# Reshaping a minibinder for the ribonuclease P protein component

The target is the protein component of ribonuclease P: MLPAQVRPLSSAAAFRLAYREGRRLTGDVAVLYARPNGLPVTRFGISVRRSAGGAVRRNRVRRRVREAIRLEQDRVAGGFDVVLVPRLPAADARFTALREAVRDLLMQAGVVRGAGEGF

The starting design is an 88-residue minibinder: MSREEVAEKLAEKVAELFNKALEDDGAENGSGFLSLEEARAMSLEELLALGEVVESLLEMEAEEGDEGAEEDAEELRRYVEEARRALQ

Modelled complex:
Amino acid sequence: MLPAQVRPLSSAAAFRLAYREGRRLTGDVAVLYARPNGLPVTRFGISVRRSAGGAVRRNRVRRRVREAIRLEQDRVAGGFDVVLVPRLPAADARFTALREAVRDLLMQAGVVRGAGEGF
Amino acid sequence: MSREEVAEKLAEKVAELFNKALEDDGAENGSGFLSLEEARAMSLEELLALGEVVESLLEMEAEEGDEGAEEDAEELRRYVEEARRALQ
């Protein structure tokens, strides 16, 4: 159960605050918004664009991104609200490429343990 | 347009397009990100910030060939520009 530093972002207000105040980072397969939240945990939200397809396709994208976050969660520092917005290529990218893209965005945002070292 | 008129129009467009553009994955599927009532209570600065986010998302969709997104982006951009000028 290590680390218990990662939780789902569950409040519409928290999503809006991440968009409004967060640092925006654009990658090839996703955009990431991140802001300090003042809590000991980091919360992740995923917002899928409705134009990404029908419900089945959108749920697939969501599951792929959620899995990438899960596999990277051991690197994540506490203290941030993070929203990932997949771009169209995310649905069809190889999973390893998606996971690396998520990792890179988290590093750029400073949402990793040892912040300031870029990993 | 007066500052108040810009704020009212932007609140309406942001509420409509923000909820249309994104589907929240948190625990609140189908709840929407922003009600019209909430948008009308926001300051013009807050509305501009959210409008710019929605504009950016729509522009990405338009670059990817979604004609409806291009039309929505053009309409939203007009109000975003009016808001920027009103805050000058």

Every structure here is predicted, and every binding outcome is inferred from those structures rather than measured.

## The binder's loops and helices

If the binder undergoes A27S, its complex with the target is predicted to form about as readily as before. The replacement adds a hydroxyl to a small loop residue, but neither version settles into a reliable pose from which to read contacts. The starting sequence remains the working design, the one on which the next replacement is made.

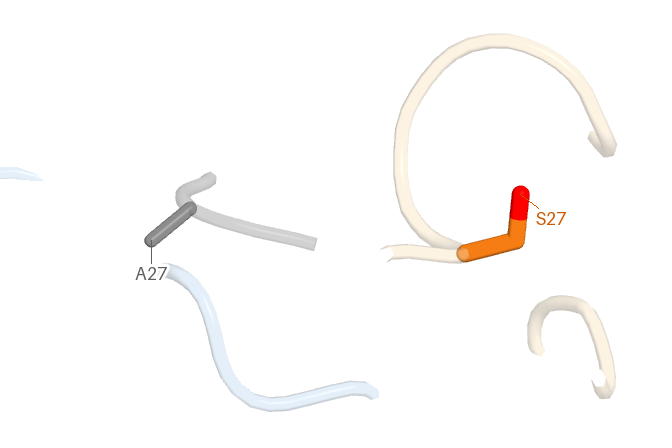
A27S, with the old binder laid onto the new pose, the old side chain gray and the new one orange; target residues, blue in close-ups, are too distant to be drawn. Throughout, dashed lines are the polar contacts of just the one model drawn; some don't hold up in repeat predictions, and the text doesn't count them.

The predicted outcome of L34D+L57D is a loss of binding. Two binder leucines, in a loop and in the third helix, become charged. Aspartate is costly to bury and poor at supporting a helix, which may matter, but without a trustworthy pose neither the cause nor the responsible replacement can be identified. Both leucines stay.

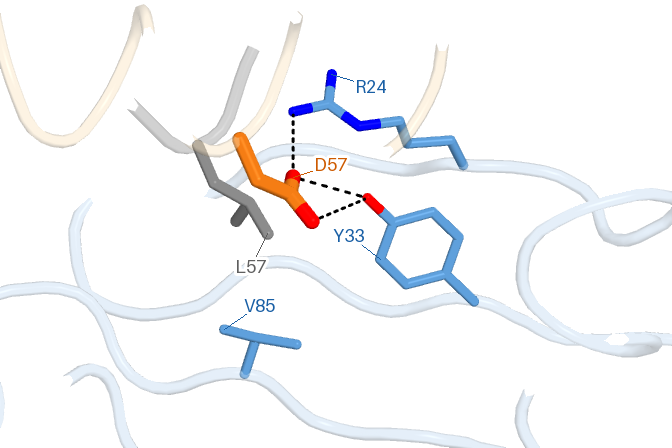
L57D, shown with target Arg24, Tyr33 and Val85.

With E38Q, modelled target engagement is comparable to that of the working design. Glutamine removes a negative charge from the binder's second helix while preserving the side chain's size. The binder's placement remains uncertain, and the replacement is not kept.

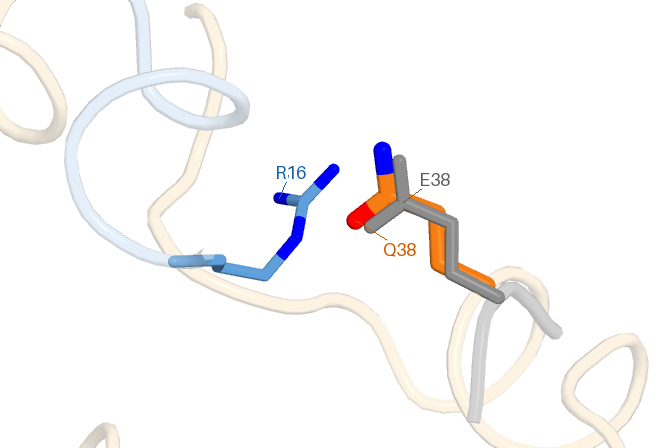
E38Q, shown with target Arg16.

If the binder takes on S56Q+E61K, the complex is expected to form less readily. Both replacements lie in the third helix. Turning an acid into a base could be unfavorable against this arginine-rich target, but there is no dependable pose to check, and S56Q may also contribute. The pair is set aside.

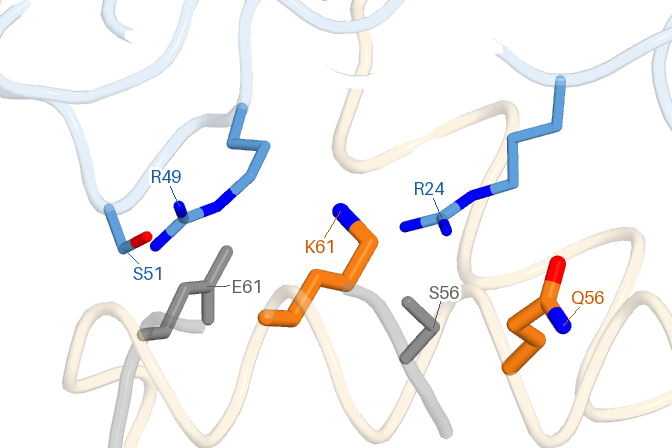
S56Q+E61K, shown with target Arg24, Arg49 and Ser51.

The computed outcome of L22T+S56D is no real change in binding. A defined pose does emerge: Thr22, on the binder's strand, rests against target Tyr19 and makes a backbone hydrogen bond with target Ser47, while binder Asp56 grazes target Arg24. A clearer pose need not mean a better design, and the starting sequence stays in place.

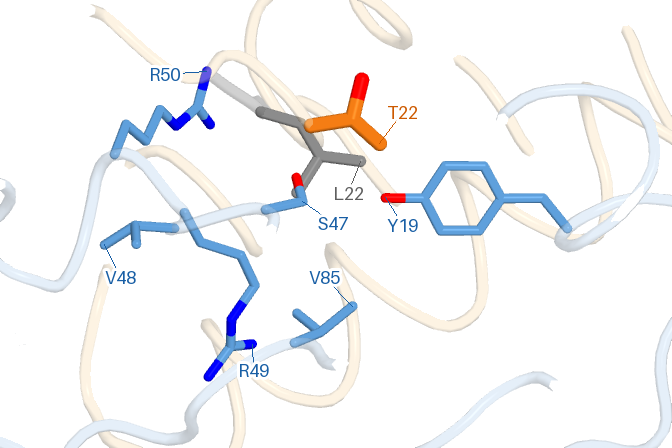
L22T, shown with target Tyr19, Ser47, Val48, Arg49, Arg50 and Val85.

With K9E+E64D, predicted engagement improves on the working design. Asp64, in the binder's third helix, forms a salt bridge with target Arg87 and lies against target Leu88. Glu9, in its first helix, finds no lasting partner on the target. The contacts suggest that the shorter acid at position 64 presents its charge well, but K9E also makes the binder more negative, so the credit cannot be divided. Both replacements enter the working design.

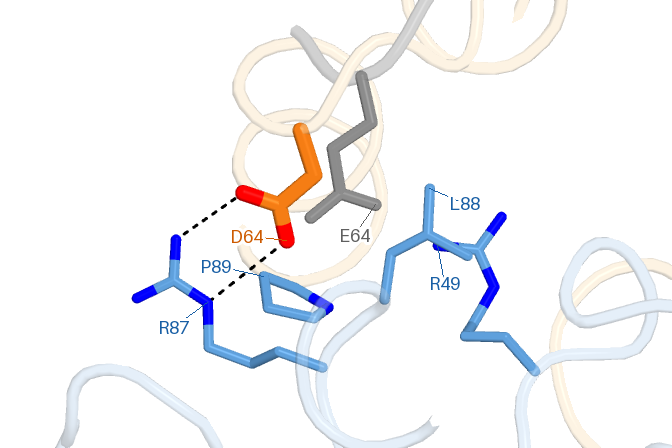
E64D, shown with target Arg49, Arg87, Leu88 and Pro89.

## Around target Tyr19 and the edges of the interface

If the binder undergoes F18Y, the complex is predicted to form far more readily. In the binder's first helix, either ring sits against target Arg16 and Tyr19, so the visible differences lie elsewhere. Binder Glu23 gains a backbone hydrogen bond with target Ser47, and binder Asp24 and Ala27 settle against target Tyr19 and Ala12, respectively. Meanwhile, binder Ala21, Glu46 and Glu63 give up interactions with target Arg49, Arg20 and Arg87. The added hydroxyl may favor a different seating of the binder, although it has no evident hydrogen-bond partner on the target. Tyr18 is carried forward.

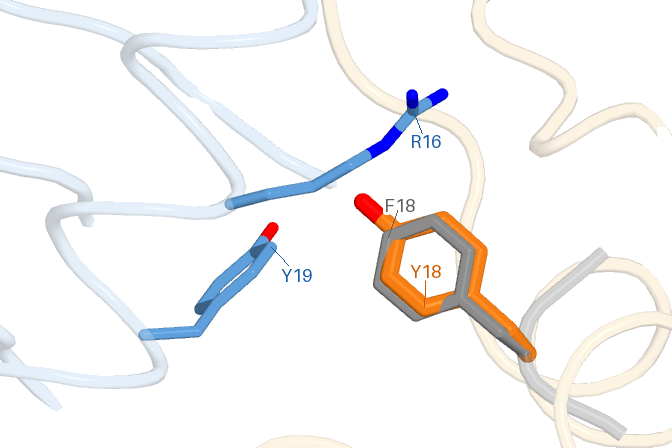
F18Y, shown with target Arg16 and Tyr19.

The predicted outcome of D24V is a large loss of binding. On the binder's strand, Asp24 nestles against target Phe15 and Tyr19 and hydrogen-bonds to target Tyr19 and Ser47. Valine, whose side chain cannot make such bonds, keeps only the Phe15 contact. Binder Glu23, Ala27 and Glu28 also lose interactions, suggesting that the aspartate positions this whole stretch. Asp24 stays.

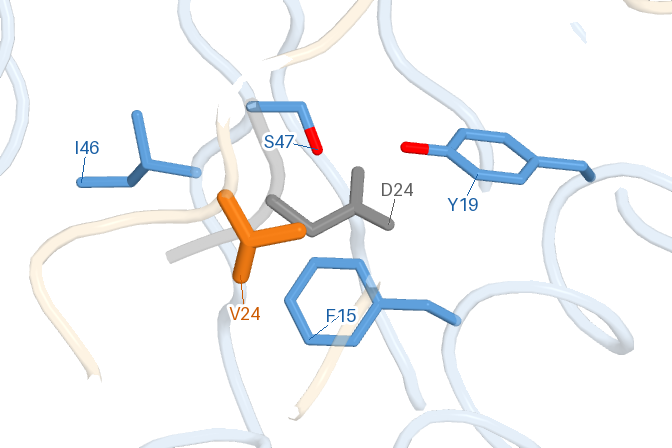
D24V, shown with target Phe15, Tyr19, Ile46 and Ser47.

With D66E, computed engagement falls below that of the working design. Asp66, in a binder loop, only brushes target Ser51. The longer glutamate also skims target Leu88, and binder Glu63 gains a salt bridge with target Arg87. These contacts do not explain the decline, and the replacement is dropped.

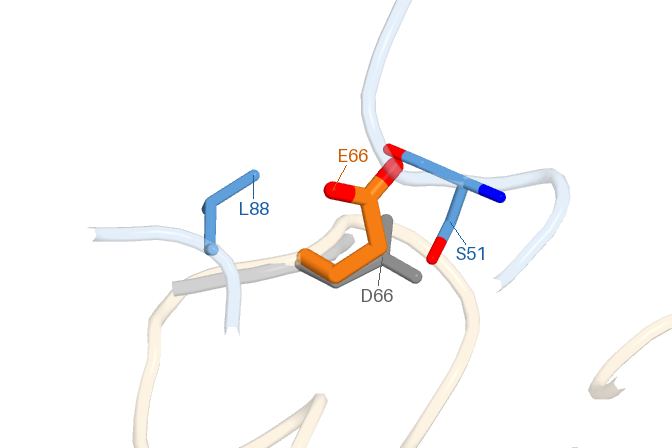
D66E, shown with target Ser51 and Leu88.

If the binder takes on D24F+L34Q, the complex is expected to form less readily. Like valine, binder Phe24 touches target Phe15 but gives up the hydrogen bonds, and the same neighboring interactions disappear. In the binder's loop, Gln34 loses the leucine's contact with target Arg16. New packing by binder Phe33 and Leu50 against target Arg16, and by binder Glu46 against target Arg20, apparently fails to compensate. Neither replacement is kept.

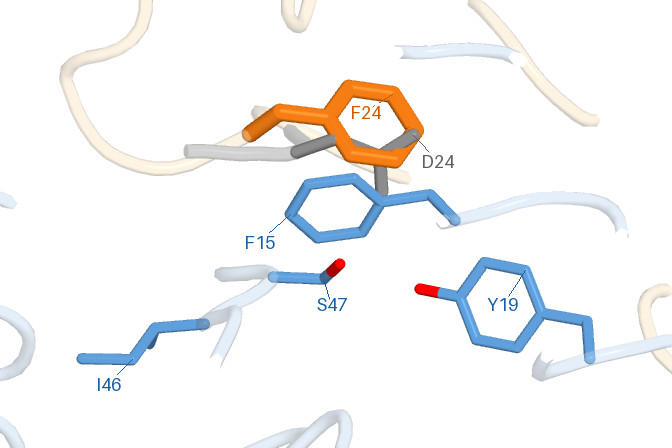
D24F, shown with target Phe15, Tyr19, Ile46 and Ser47.

The modelled outcome of K20W is a large loss of binding. At this position in the binder's first helix, lysine and tryptophan alike make only glancing contact with target Arg50, and elsewhere binder Glu46 gains a contact with target Arg20. Nothing in these contacts accounts for so large a loss. The working design retains Lys20.

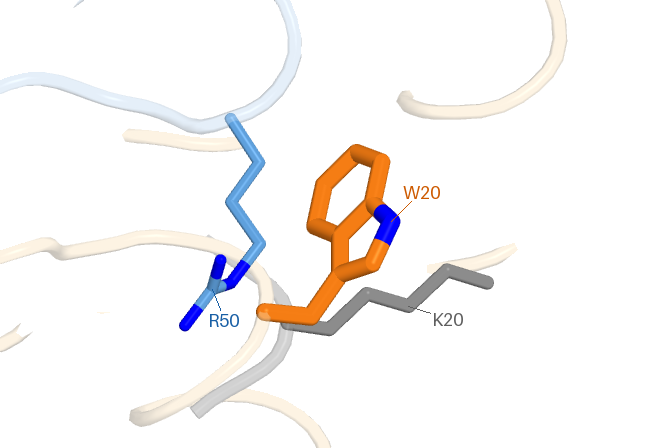
K20W, shown with target Arg50.

With D64G, predicted engagement drops far below that of the working design. Binder Asp64 pairs with target Arg87 and fits against target Leu88 and Pro89, whereas the glycine design has no reliable pose at all. Glycine removes both the charge and the packing surface, and it may also loosen the third helix. Asp64 stays, now with evidence that this position matters on its own.

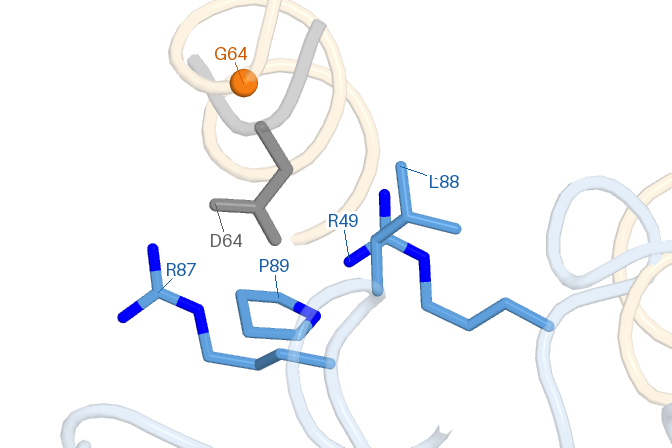
D64G, laid onto the earlier design's pose, with target Arg49, Arg87, Leu88 and Pro89.

If the binder undergoes Y18F+A21Y, the complex is predicted to form far less readily. In the binder's first helix, Phe18 keeps the contact with target Tyr19 but loses target Arg16. Binder Tyr21 makes a backbone-to-backbone hydrogen bond with target Arg50, which the alanine scarcely reaches. Binder Leu22 and Asp24 lose their packing against target Tyr19, and binder Glu23 loses its bond to target Ser47. New contacts, including binder Leu22 and Met60 with target Arg49, suggest a shifted fit. Either replacement could be responsible, and both are discarded.

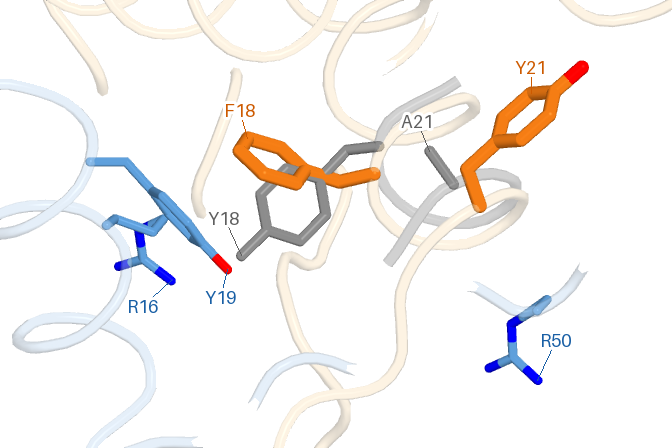
Y18F+A21Y, shown with target Arg16, Tyr19 and Arg50.

The computed outcome of M42T is a loss of binding. Met42, in a binder loop, lightly touches target Arg20, while the shorter, branched threonine holds no consistent contact. So faint an interaction is a thin explanation, and the methionine may also help shape the binder itself. It is retained.

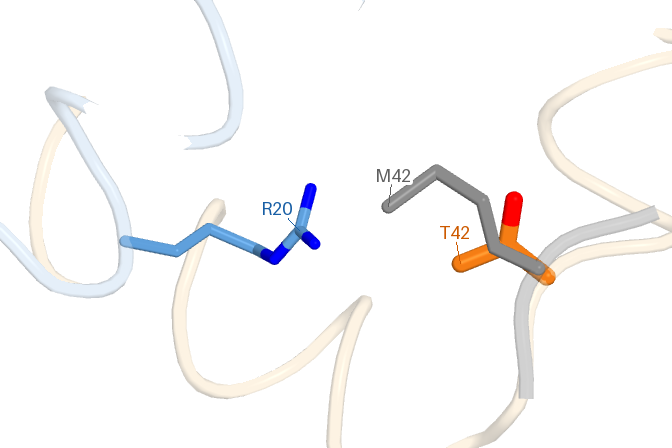
M42T, shown with target Arg20.

## Along the target strand from Ile46 to Arg49

With D24S, modelled engagement is greatly reduced relative to the working design. Binder Asp24 hydrogen-bonds to target Tyr19 and Ser47, but with serine in its place the binder can no longer be positioned with any certainty. Polarity alone therefore seems insufficient. Together with the valine and phenylalanine designs, this points to a need for the reach, charge or bonding geometry of the carboxylate, and Asp24 stays.

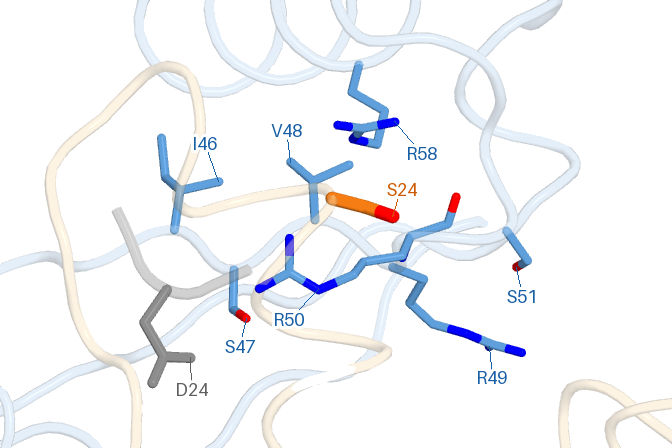
D24S, laid onto the earlier design's pose, with target Ile46 through Ser51 and Arg58.

If the binder takes on Y18F+N19I, the complex is expected to form far less readily. Binder Phe18 again lacks the contact with target Arg16. Next to it in the first helix, Asn19 has a backbone hydrogen bond with target Arg50, which dwindles to a light touch with isoleucine. Binder Glu23 also loses interactions with target Ser47 and Arg50. The result agrees with the earlier benefit of Tyr18 but leaves the effect of N19I alone unknown. The pair is not adopted.

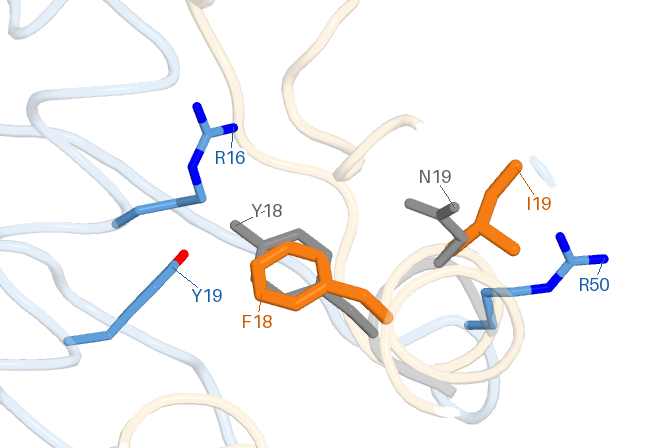
Y18F+N19I, shown with target Arg16, Tyr19 and Arg50.

The predicted outcome of D25M is a loss of binding. Asp25, in the loop after the binder's strand, pairs its backbone with that of target Ile46 and forms salt bridges with target Arg62 and Arg66. Methionine preserves the backbone bond and leans on target Val48 and Arg62, but it cannot pair with their surrounding charges. Binder Glu23 loses its own bridge to target Arg62 as well. Gains at binder Leu57 and Glu63 do not appear to repay these losses, and Asp25 stays.

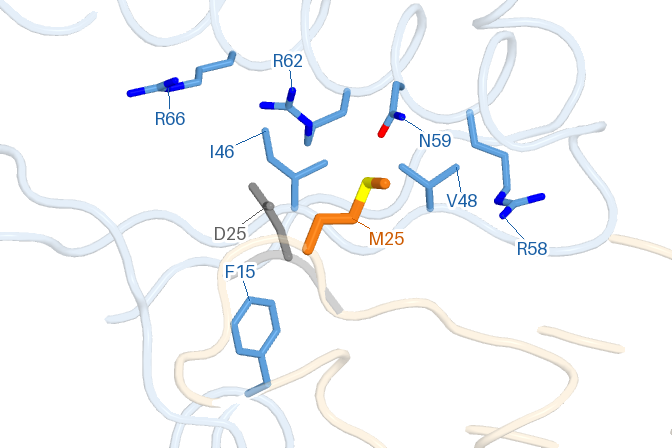
D25M, shown with target residues including Ile46, Val48, Arg58, Arg62 and Arg66.

With E61W, predicted engagement rises far above that of the working design. Glu61, in the binder's third helix, lies against target Arg49 and forms a salt bridge with it. Tryptophan gives up the bridge but keeps the packing, extends it to target Val85 and Leu88, and hydrogen-bonds to the backbone of target Pro86. The indole probably suits this site because it covers nonpolar surface while offering an NH to a backbone carbonyl. Binder Glu46, Leu57 and Glu63 also gain interactions with target Arg20, Val85 and Arg87, respectively. Trp61 joins the working design.

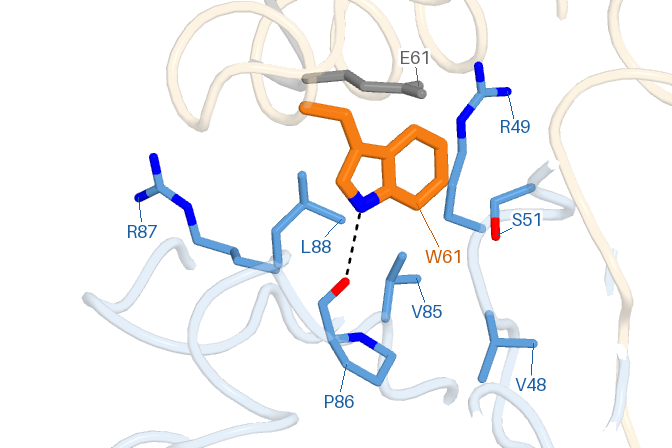
E61W, shown with target residues including Arg49, Val85, Pro86 and Leu88.

## The whole interface

The best design overall carries K9E+F18Y+E61W+E64D. It has a well-defined modelled interface and is predicted to bind far better than the starting design.

Its sequence is: MSREEVAEELAEKVAELYNKALEDDGAENGSGFLSLEEARAMSLEELLALGEVVESLLEMWAEDGDEGAEEDAEELRRYVEEARRALQ

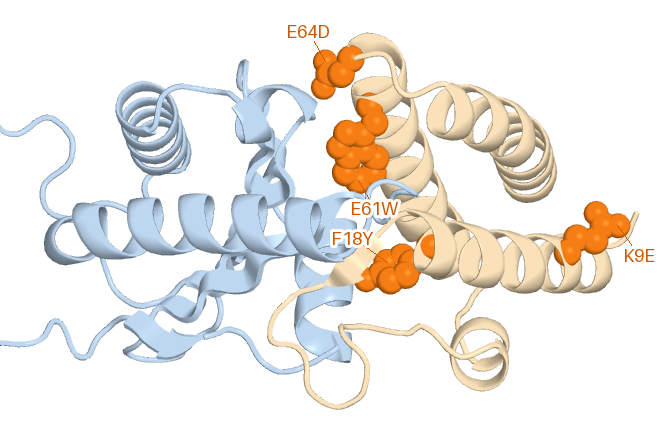
The whole final complex, with the target pale blue, the binder pale orange and the side chains that differ from the start as orange spheres.

The predictions favor a binder that meets this basic target with well-placed acids. Binder position 24 prefers aspartate, which hydrogen-bonds to target Tyr19 and Ser47. Beside it, binder Glu23 and Asp25 pair their backbones with the target strand while their side chains engage the cluster of target Arg58, Arg62 and Arg66. On the third helix, Asp64 supplies a short acid for target Arg87 and fits against target Leu88 and Pro89.

They also favor aromatic side chains with a polar group at two binder sites: tyrosine at 18, against target Arg16 and Tyr19, and tryptophan at 61, against target Arg49, Val85 and Leu88. Binder Leu50, Val53, Leu57 and Met60 add a nonpolar face over target Tyr19, Val31, Tyr33 and Val85, although no design tests these residues individually.

The predictions argue against hydrophobic residues or serine at binder position 24, and against removing the acid at 25 or 64 or the hydroxyl at 18. They also discourage treating lightly contacting positions as free to change, since K20W, M42T and D66E all weaken predicted binding. Added bulk is favored where, as at binder position 61, it finds both a surface to cover and a partner for its polar group.